Designing a minibinder against the chaperone SycN

The starting design is a 66-residue minibinder that lays two strands and two helices against its target, the type III secretion chaperone SycN from Hyphomicrobiales.

Target: MASLSSAALVTVETFAGAMGLPARASADGSYAFRFARSGTLSITPASDDRVVMSLAWMPERRDASGPRQLLAAATHDPATGRYLHTGMAPDGSFVAAVNLDQRHLDLPTLDQWLRRLLDLRSAFG

Starting design: MIRLAFVMFENGKLVLGEIEISKEKAEKLLDKIEKILIEMGFKNNEKLEEEYKKAFEDAIKEVLEE

The binder's first strand pairs with the backbone of target Thr86, and its second crosses target His85. Its first helix sets nonpolar residues against target Pro67, Leu71 and Met88 and acidic ones against Arg68, while the second reaches target Pro90. All structures and binding changes here are computed predictions, not laboratory measurements. Each candidate is made from, and compared with, the best design so far, called the reference.

1. Binder Phe42 rests against target Arg62, Pro67, Met88 and Phe94. What does Phe42→Tyr do? Result: it comes out ahead in the prediction and becomes the reference. The ring keeps most of its neighbours, and a new hydrogen bond to the backbone of target Asp63 probably explains the gain.

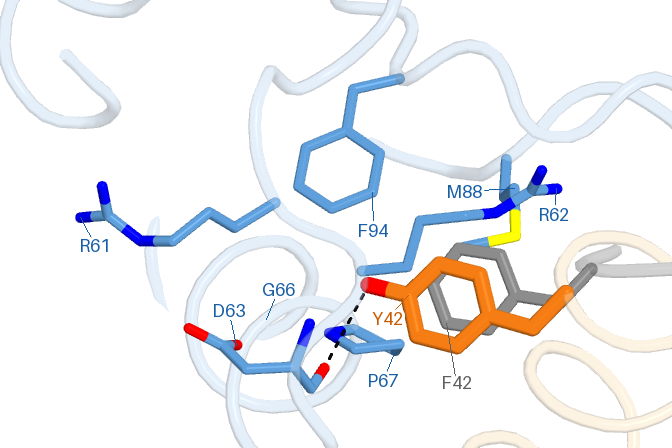
Phe42→Tyr by target Arg62, Asp63 and Pro67, with the old side chain gray, the new orange and target residues blue. Each close-up shows one of several predicted models, with close polar atoms joined by dashes; the description keeps to bonds found in a majority of the models.

2. Binder Leu30 touches target Arg68 and Leu71, Glu34 salt-bridges that arginine, Met40 meets target Met88 and Pro90, and Tyr52 grazes the target. How does Leu30→Tyr + Glu34→Ala + Met40→Ile + Tyr52→Ile fare? Result: the prediction puts it far behind. The salt bridge goes and neither isoleucine holds a contact; any of these losses could contribute.

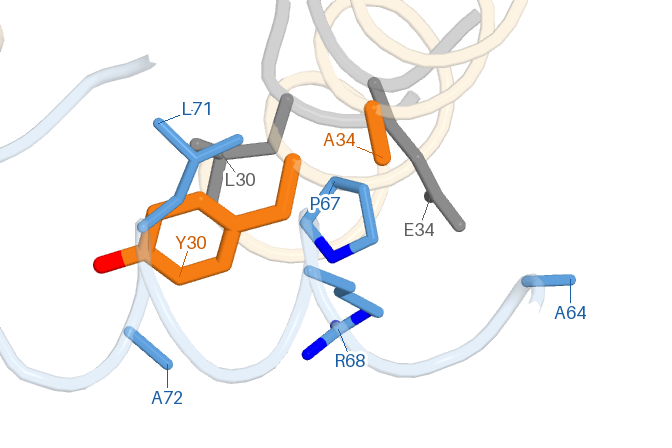
Leu30→Tyr + Glu34→Ala beside target Arg68, Leu71 and Ala72.

3. Binder Leu4 has no steady partner, Phe9 touches target Met88, Ala89, Pro90 and Val95, and Glu34 pairs with target Arg68. What about Leu4→Val + Phe9→Tyr + Glu34→Ala? Result: this candidate comes out ahead, and all three mutations carry forward. Val4 stays clear of the target, Tyr9 keeps only target Ala89 and Pro90, and Ala34 touches the arginine without a salt bridge. Binder Arg3 gains a hydrogen bond to target Tyr83, but the contacts do not clearly explain the improvement.

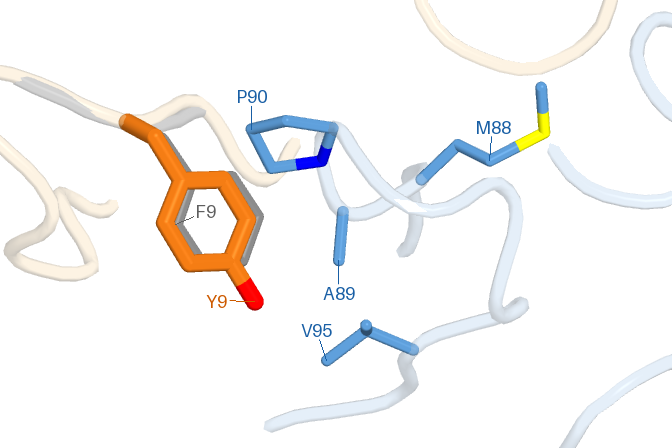
Phe9→Tyr near target Met88, Ala89, Pro90 and Val95.

4. Binder Leu14 only brushes target Val52, Ser54 and Val95. Does Leu14→Met matter? Result: the prediction is about level, so the reference stays. Methionine reaches target Ser54, apparently too peripheral a contact to count.

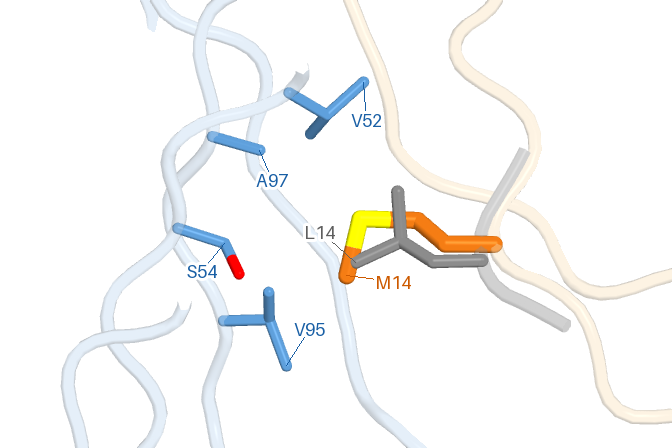
Leu14→Met near target Val52, Ser54 and Val95.

5. Binder Leu16 lies against target Val52, His85 and Asn99. What follows from Leu16→Gln? Result: it falls far behind in the prediction. Glutamine hydrogen-bonds to target His85 and Asn99 but leaves Val52, suggesting that polar bonds cannot replace nonpolar cover here.

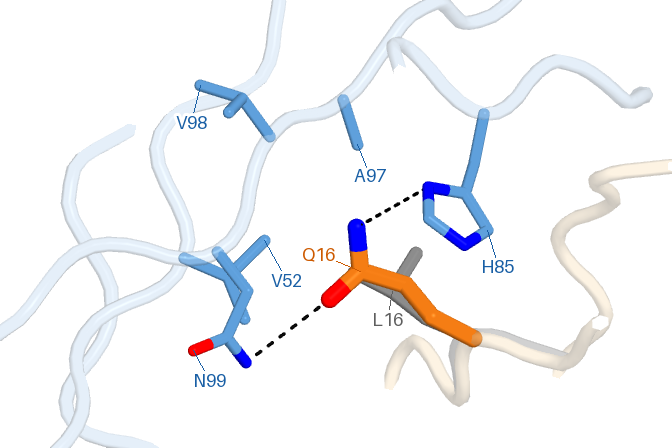
Leu16→Gln among target Val52, His85 and Asn99.

6. Binder Val7 touches target His85, Thr86 and Val95, Glu18 skims target Tyr83 and His85, and Glu49 meets target Pro90. Where does Val7→Leu + Glu18→Met + Glu49→Leu land? Result: behind the reference. Leu7 adds target Gly87 and Ala96, Met18 leans on target Tyr83, and Leu49 keeps the proline. These contacts leave the setback unexplained.

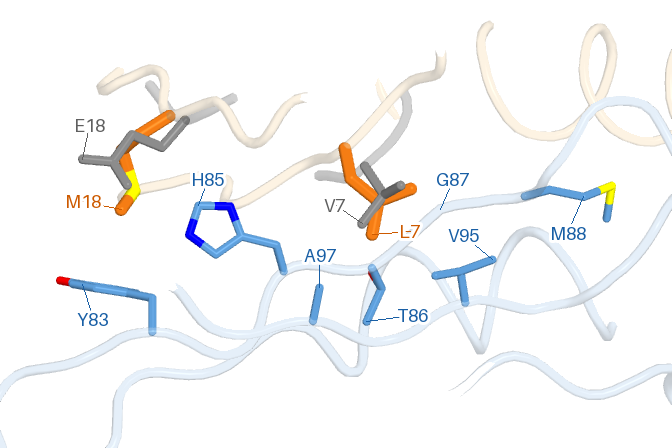
Val7→Leu + Glu18→Met by target Tyr83, His85 and Val95.

7. Binder Ile2 makes no lasting contact. What changes with Ile2→Lys? Result: a near tie in the prediction, and the reference stands. Lysine finds no partner either, which probably explains the indifference.

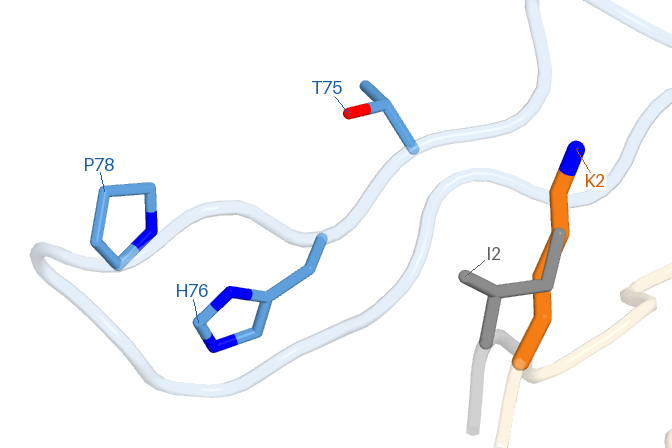
Ile2→Lys with target Thr75, His76 and Pro78.

8. Binder Arg3 hydrogen-bonds to target Tyr83, Gly17 grazes target His85, and Asp31 salt-bridges target Arg68. How does Arg3→Tyr + Gly17→Ser + Asp31→Glu compare? Result: it trails by a wide margin. Tyr3 keeps the contact without the hydrogen bond, while Ser17 and Glu31 behave like their predecessors. Binder Ala5 loses its backbone bond to target Thr86, and binder Glu27 its salt bridge, so the binder may sit less well overall.

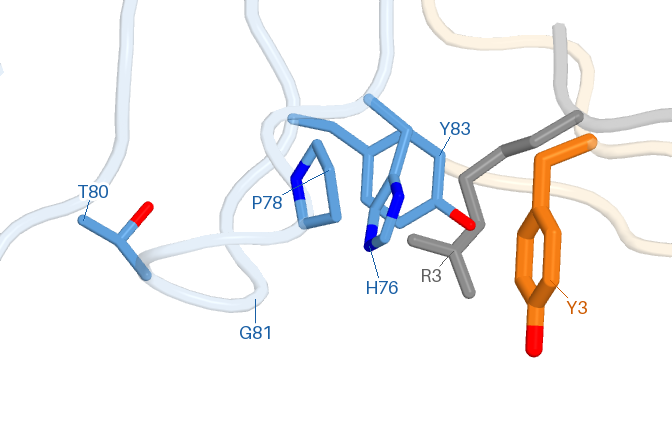
Arg3→Tyr near target His76, Pro78 and Tyr83.

9. Binder Leu30 sits against target Arg68, Leu71 and Ala72. What happens with Leu30→Arg? Result: the prediction places it far behind. Arginine merely brushes target Leu71. A positive charge likely suits neither this nonpolar patch nor the neighbouring target Arg68.

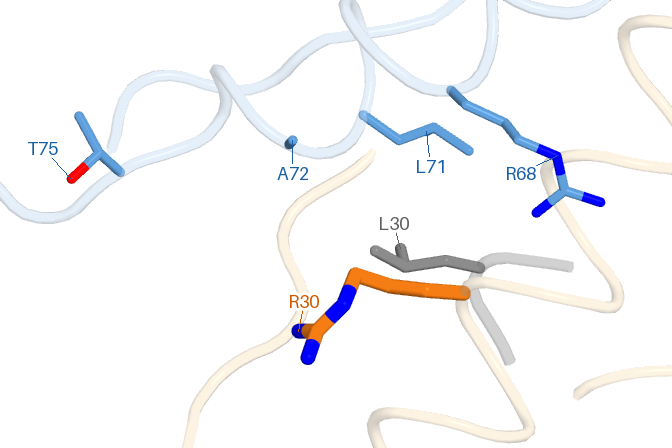
Leu30→Arg facing target Arg68, Leu71 and Ala72.

10. Binder Ile2 is unengaged, Leu16 covers target Val52, His85 and Asn99, and Leu37 meets target Pro67, Leu71, Gly87 and Met88. What of Ile2→Arg + Leu16→Val + Leu37→Met? Result: it comes out behind. Arg2 hardly reaches the target, Val16 retains only target His85, and Met37 loses target Gly87. Shortening position 16 is a plausible cause, though it is not isolated.

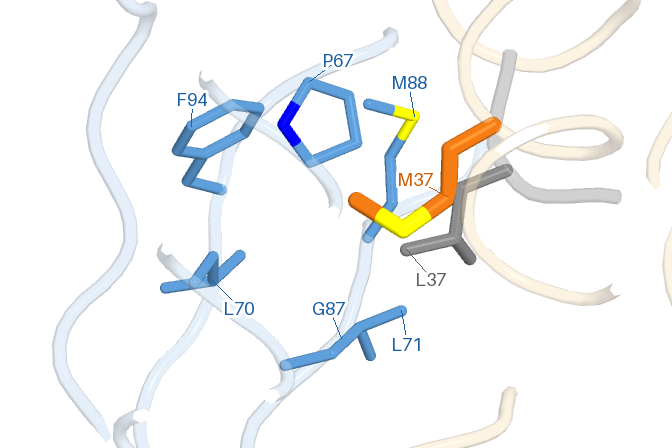
Leu37→Met among target Pro67, Leu71, Gly87 and Met88.

11. Binder Glu18 lightly touches target Tyr83 and His85. Does Glu18→Asn shift the prediction? Result: yes, the candidate drops behind. Asparagine skims only the histidine, and binder Leu37, Met40 and Gly41 each lose a contact, so the effect may be indirect.

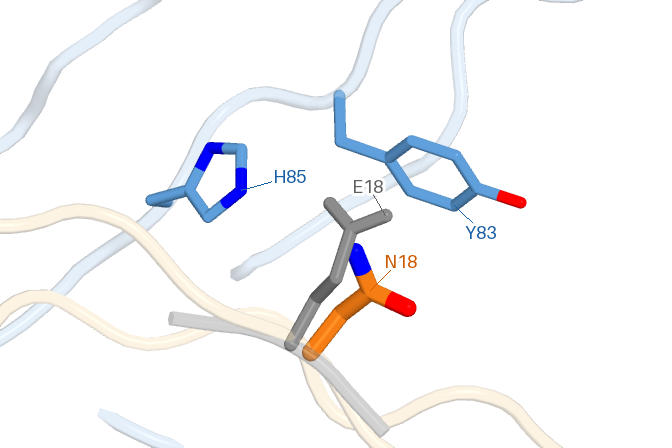
Glu18→Asn beside target Tyr83 and His85.

12. Binder Arg3 touches and hydrogen-bonds to target Tyr83. How does Arg3→Thr do? Result: about even, leaving the reference unchanged. Threonine preserves both interactions, so arginine's length and charge seem dispensable.

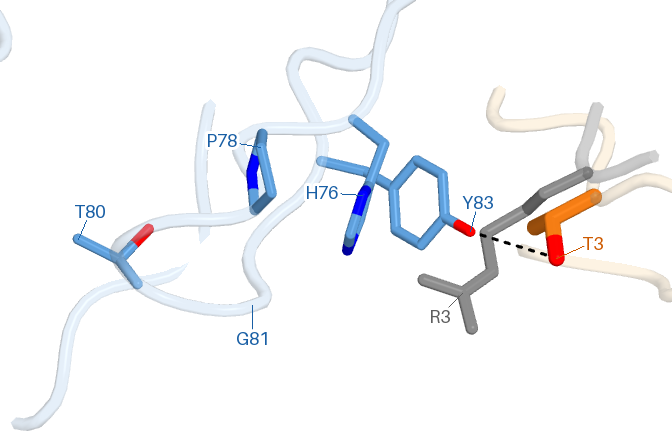
Arg3→Thr near target Pro78 and Tyr83.

13. Binder Met40 rests on target Ala89 and Pro90. What does Met40→Ile do alone? Result: it finishes behind in the prediction. Isoleucine has no stable target contact, presumably because its shorter, branched side chain lacks methionine's reach.

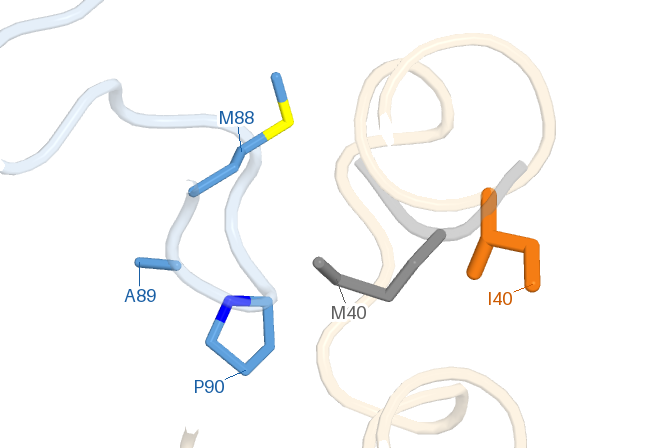
Met40→Ile by target Met88, Ala89 and Pro90.

14. Binder Tyr42 nestles among target Arg62, Pro67 and Met88 and bonds to the Asp63 backbone. And Tyr42→Asn? Result: far behind the reference. Only a faint contact with target Arg62 survives, suggesting that a polar group needs the ring to position it and fill the site.

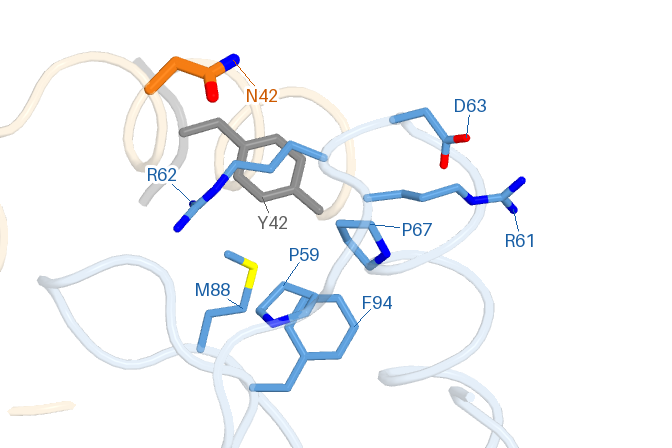
Tyr42→Asn amid target Arg62, Asp63, Pro67 and Met88.

15. Binder Ala5 and Val7 both touch target His85 and pair with the Thr86 backbone; binder Ile33 meets target Leu71, and Glu49 meets target Pro90. What comes of Ala5→Asn + Val7→Ile + Ile33→Leu + Glu49→Ala? Result: it moves ahead in the prediction and becomes the reference. Asn5 adds hydrogen bonds to target His76 and the backbones of target Ala74, Arg82 and Leu84. Ile7 adds target Gly87 and Ala96, while Leu33 and Ala49 keep only glancing contacts. A better anchored first strand is the likely reason, though no single mutation can be credited.

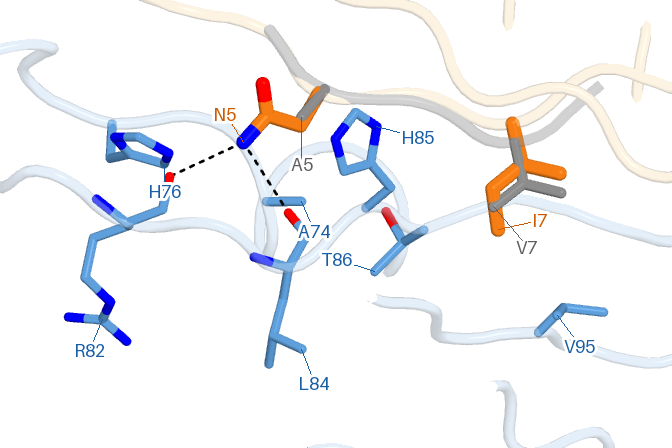
Ala5→Asn + Val7→Ile along target Ala74, His76, Leu84, His85 and Thr86.

16. Binder Met1 grazes target Pro78, Arg3 now lies on target His76 and Pro78, Glu27 salt-bridges target Arg68, and the Gly41 backbone bonds to target Arg62. How does Met1→Tyr + Arg3→Ile + Glu27→Leu + Gly41→Lys fare? Result: the prediction leaves it far behind. Tyr1 and Ile3 preserve the old contacts, but Leu27 gives up the salt bridge and Lys41 trades its backbone bond for contact with target Met88. Those polar losses are plausible causes.

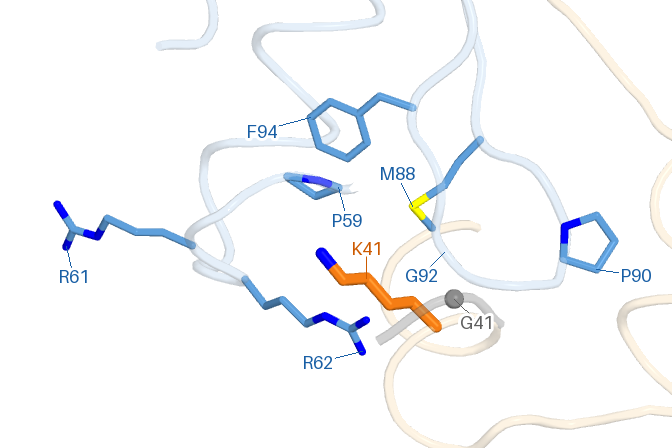
Gly41→Lys near target Arg62, Met88 and Pro90.

The best design is candidate 15, far ahead of the start in the prediction. It carries Leu4→Val + Ala5→Asn + Val7→Ile + Phe9→Tyr + Ile33→Leu + Glu34→Ala + Phe42→Tyr + Glu49→Ala.

Final design: MIRVNFIMYENGKLVLGEIEISKEKAEKLLDKLAKILIEMGYKNNEKLAEEYKKAFEDAIKEVLEE

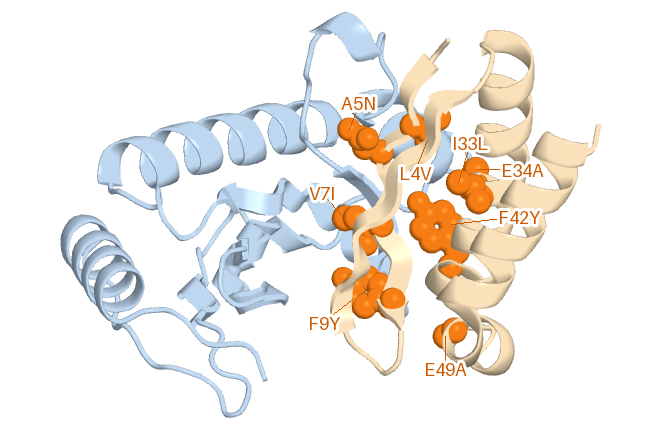
The final complex, with the target pale blue, the binder pale orange and side chains changed from the start as orange spheres.

What does SycN want from a binder? The predictions favor a first strand paired with target Thr86, with hydrogen-bonding asparagine at binder position 5 and isoleucine at 7, although these arrive only as part of a group. Single mutations give firmer support to tyrosine at 42, leucines at 16 and 30, long, flexible methionine at 40 and, for less obvious reasons, glutamate at 18. Binder Glu27 and Asp31 remain paired with target Arg68, whereas an acid at 34 appears optional.

The predictions disfavor glutamine at 16, positive charge at 30, and shorter side chains at 40 or 42. Replacing binder Glu27 and Gly41 also looks risky, while positions 2, 3 and 14 each tolerate some change.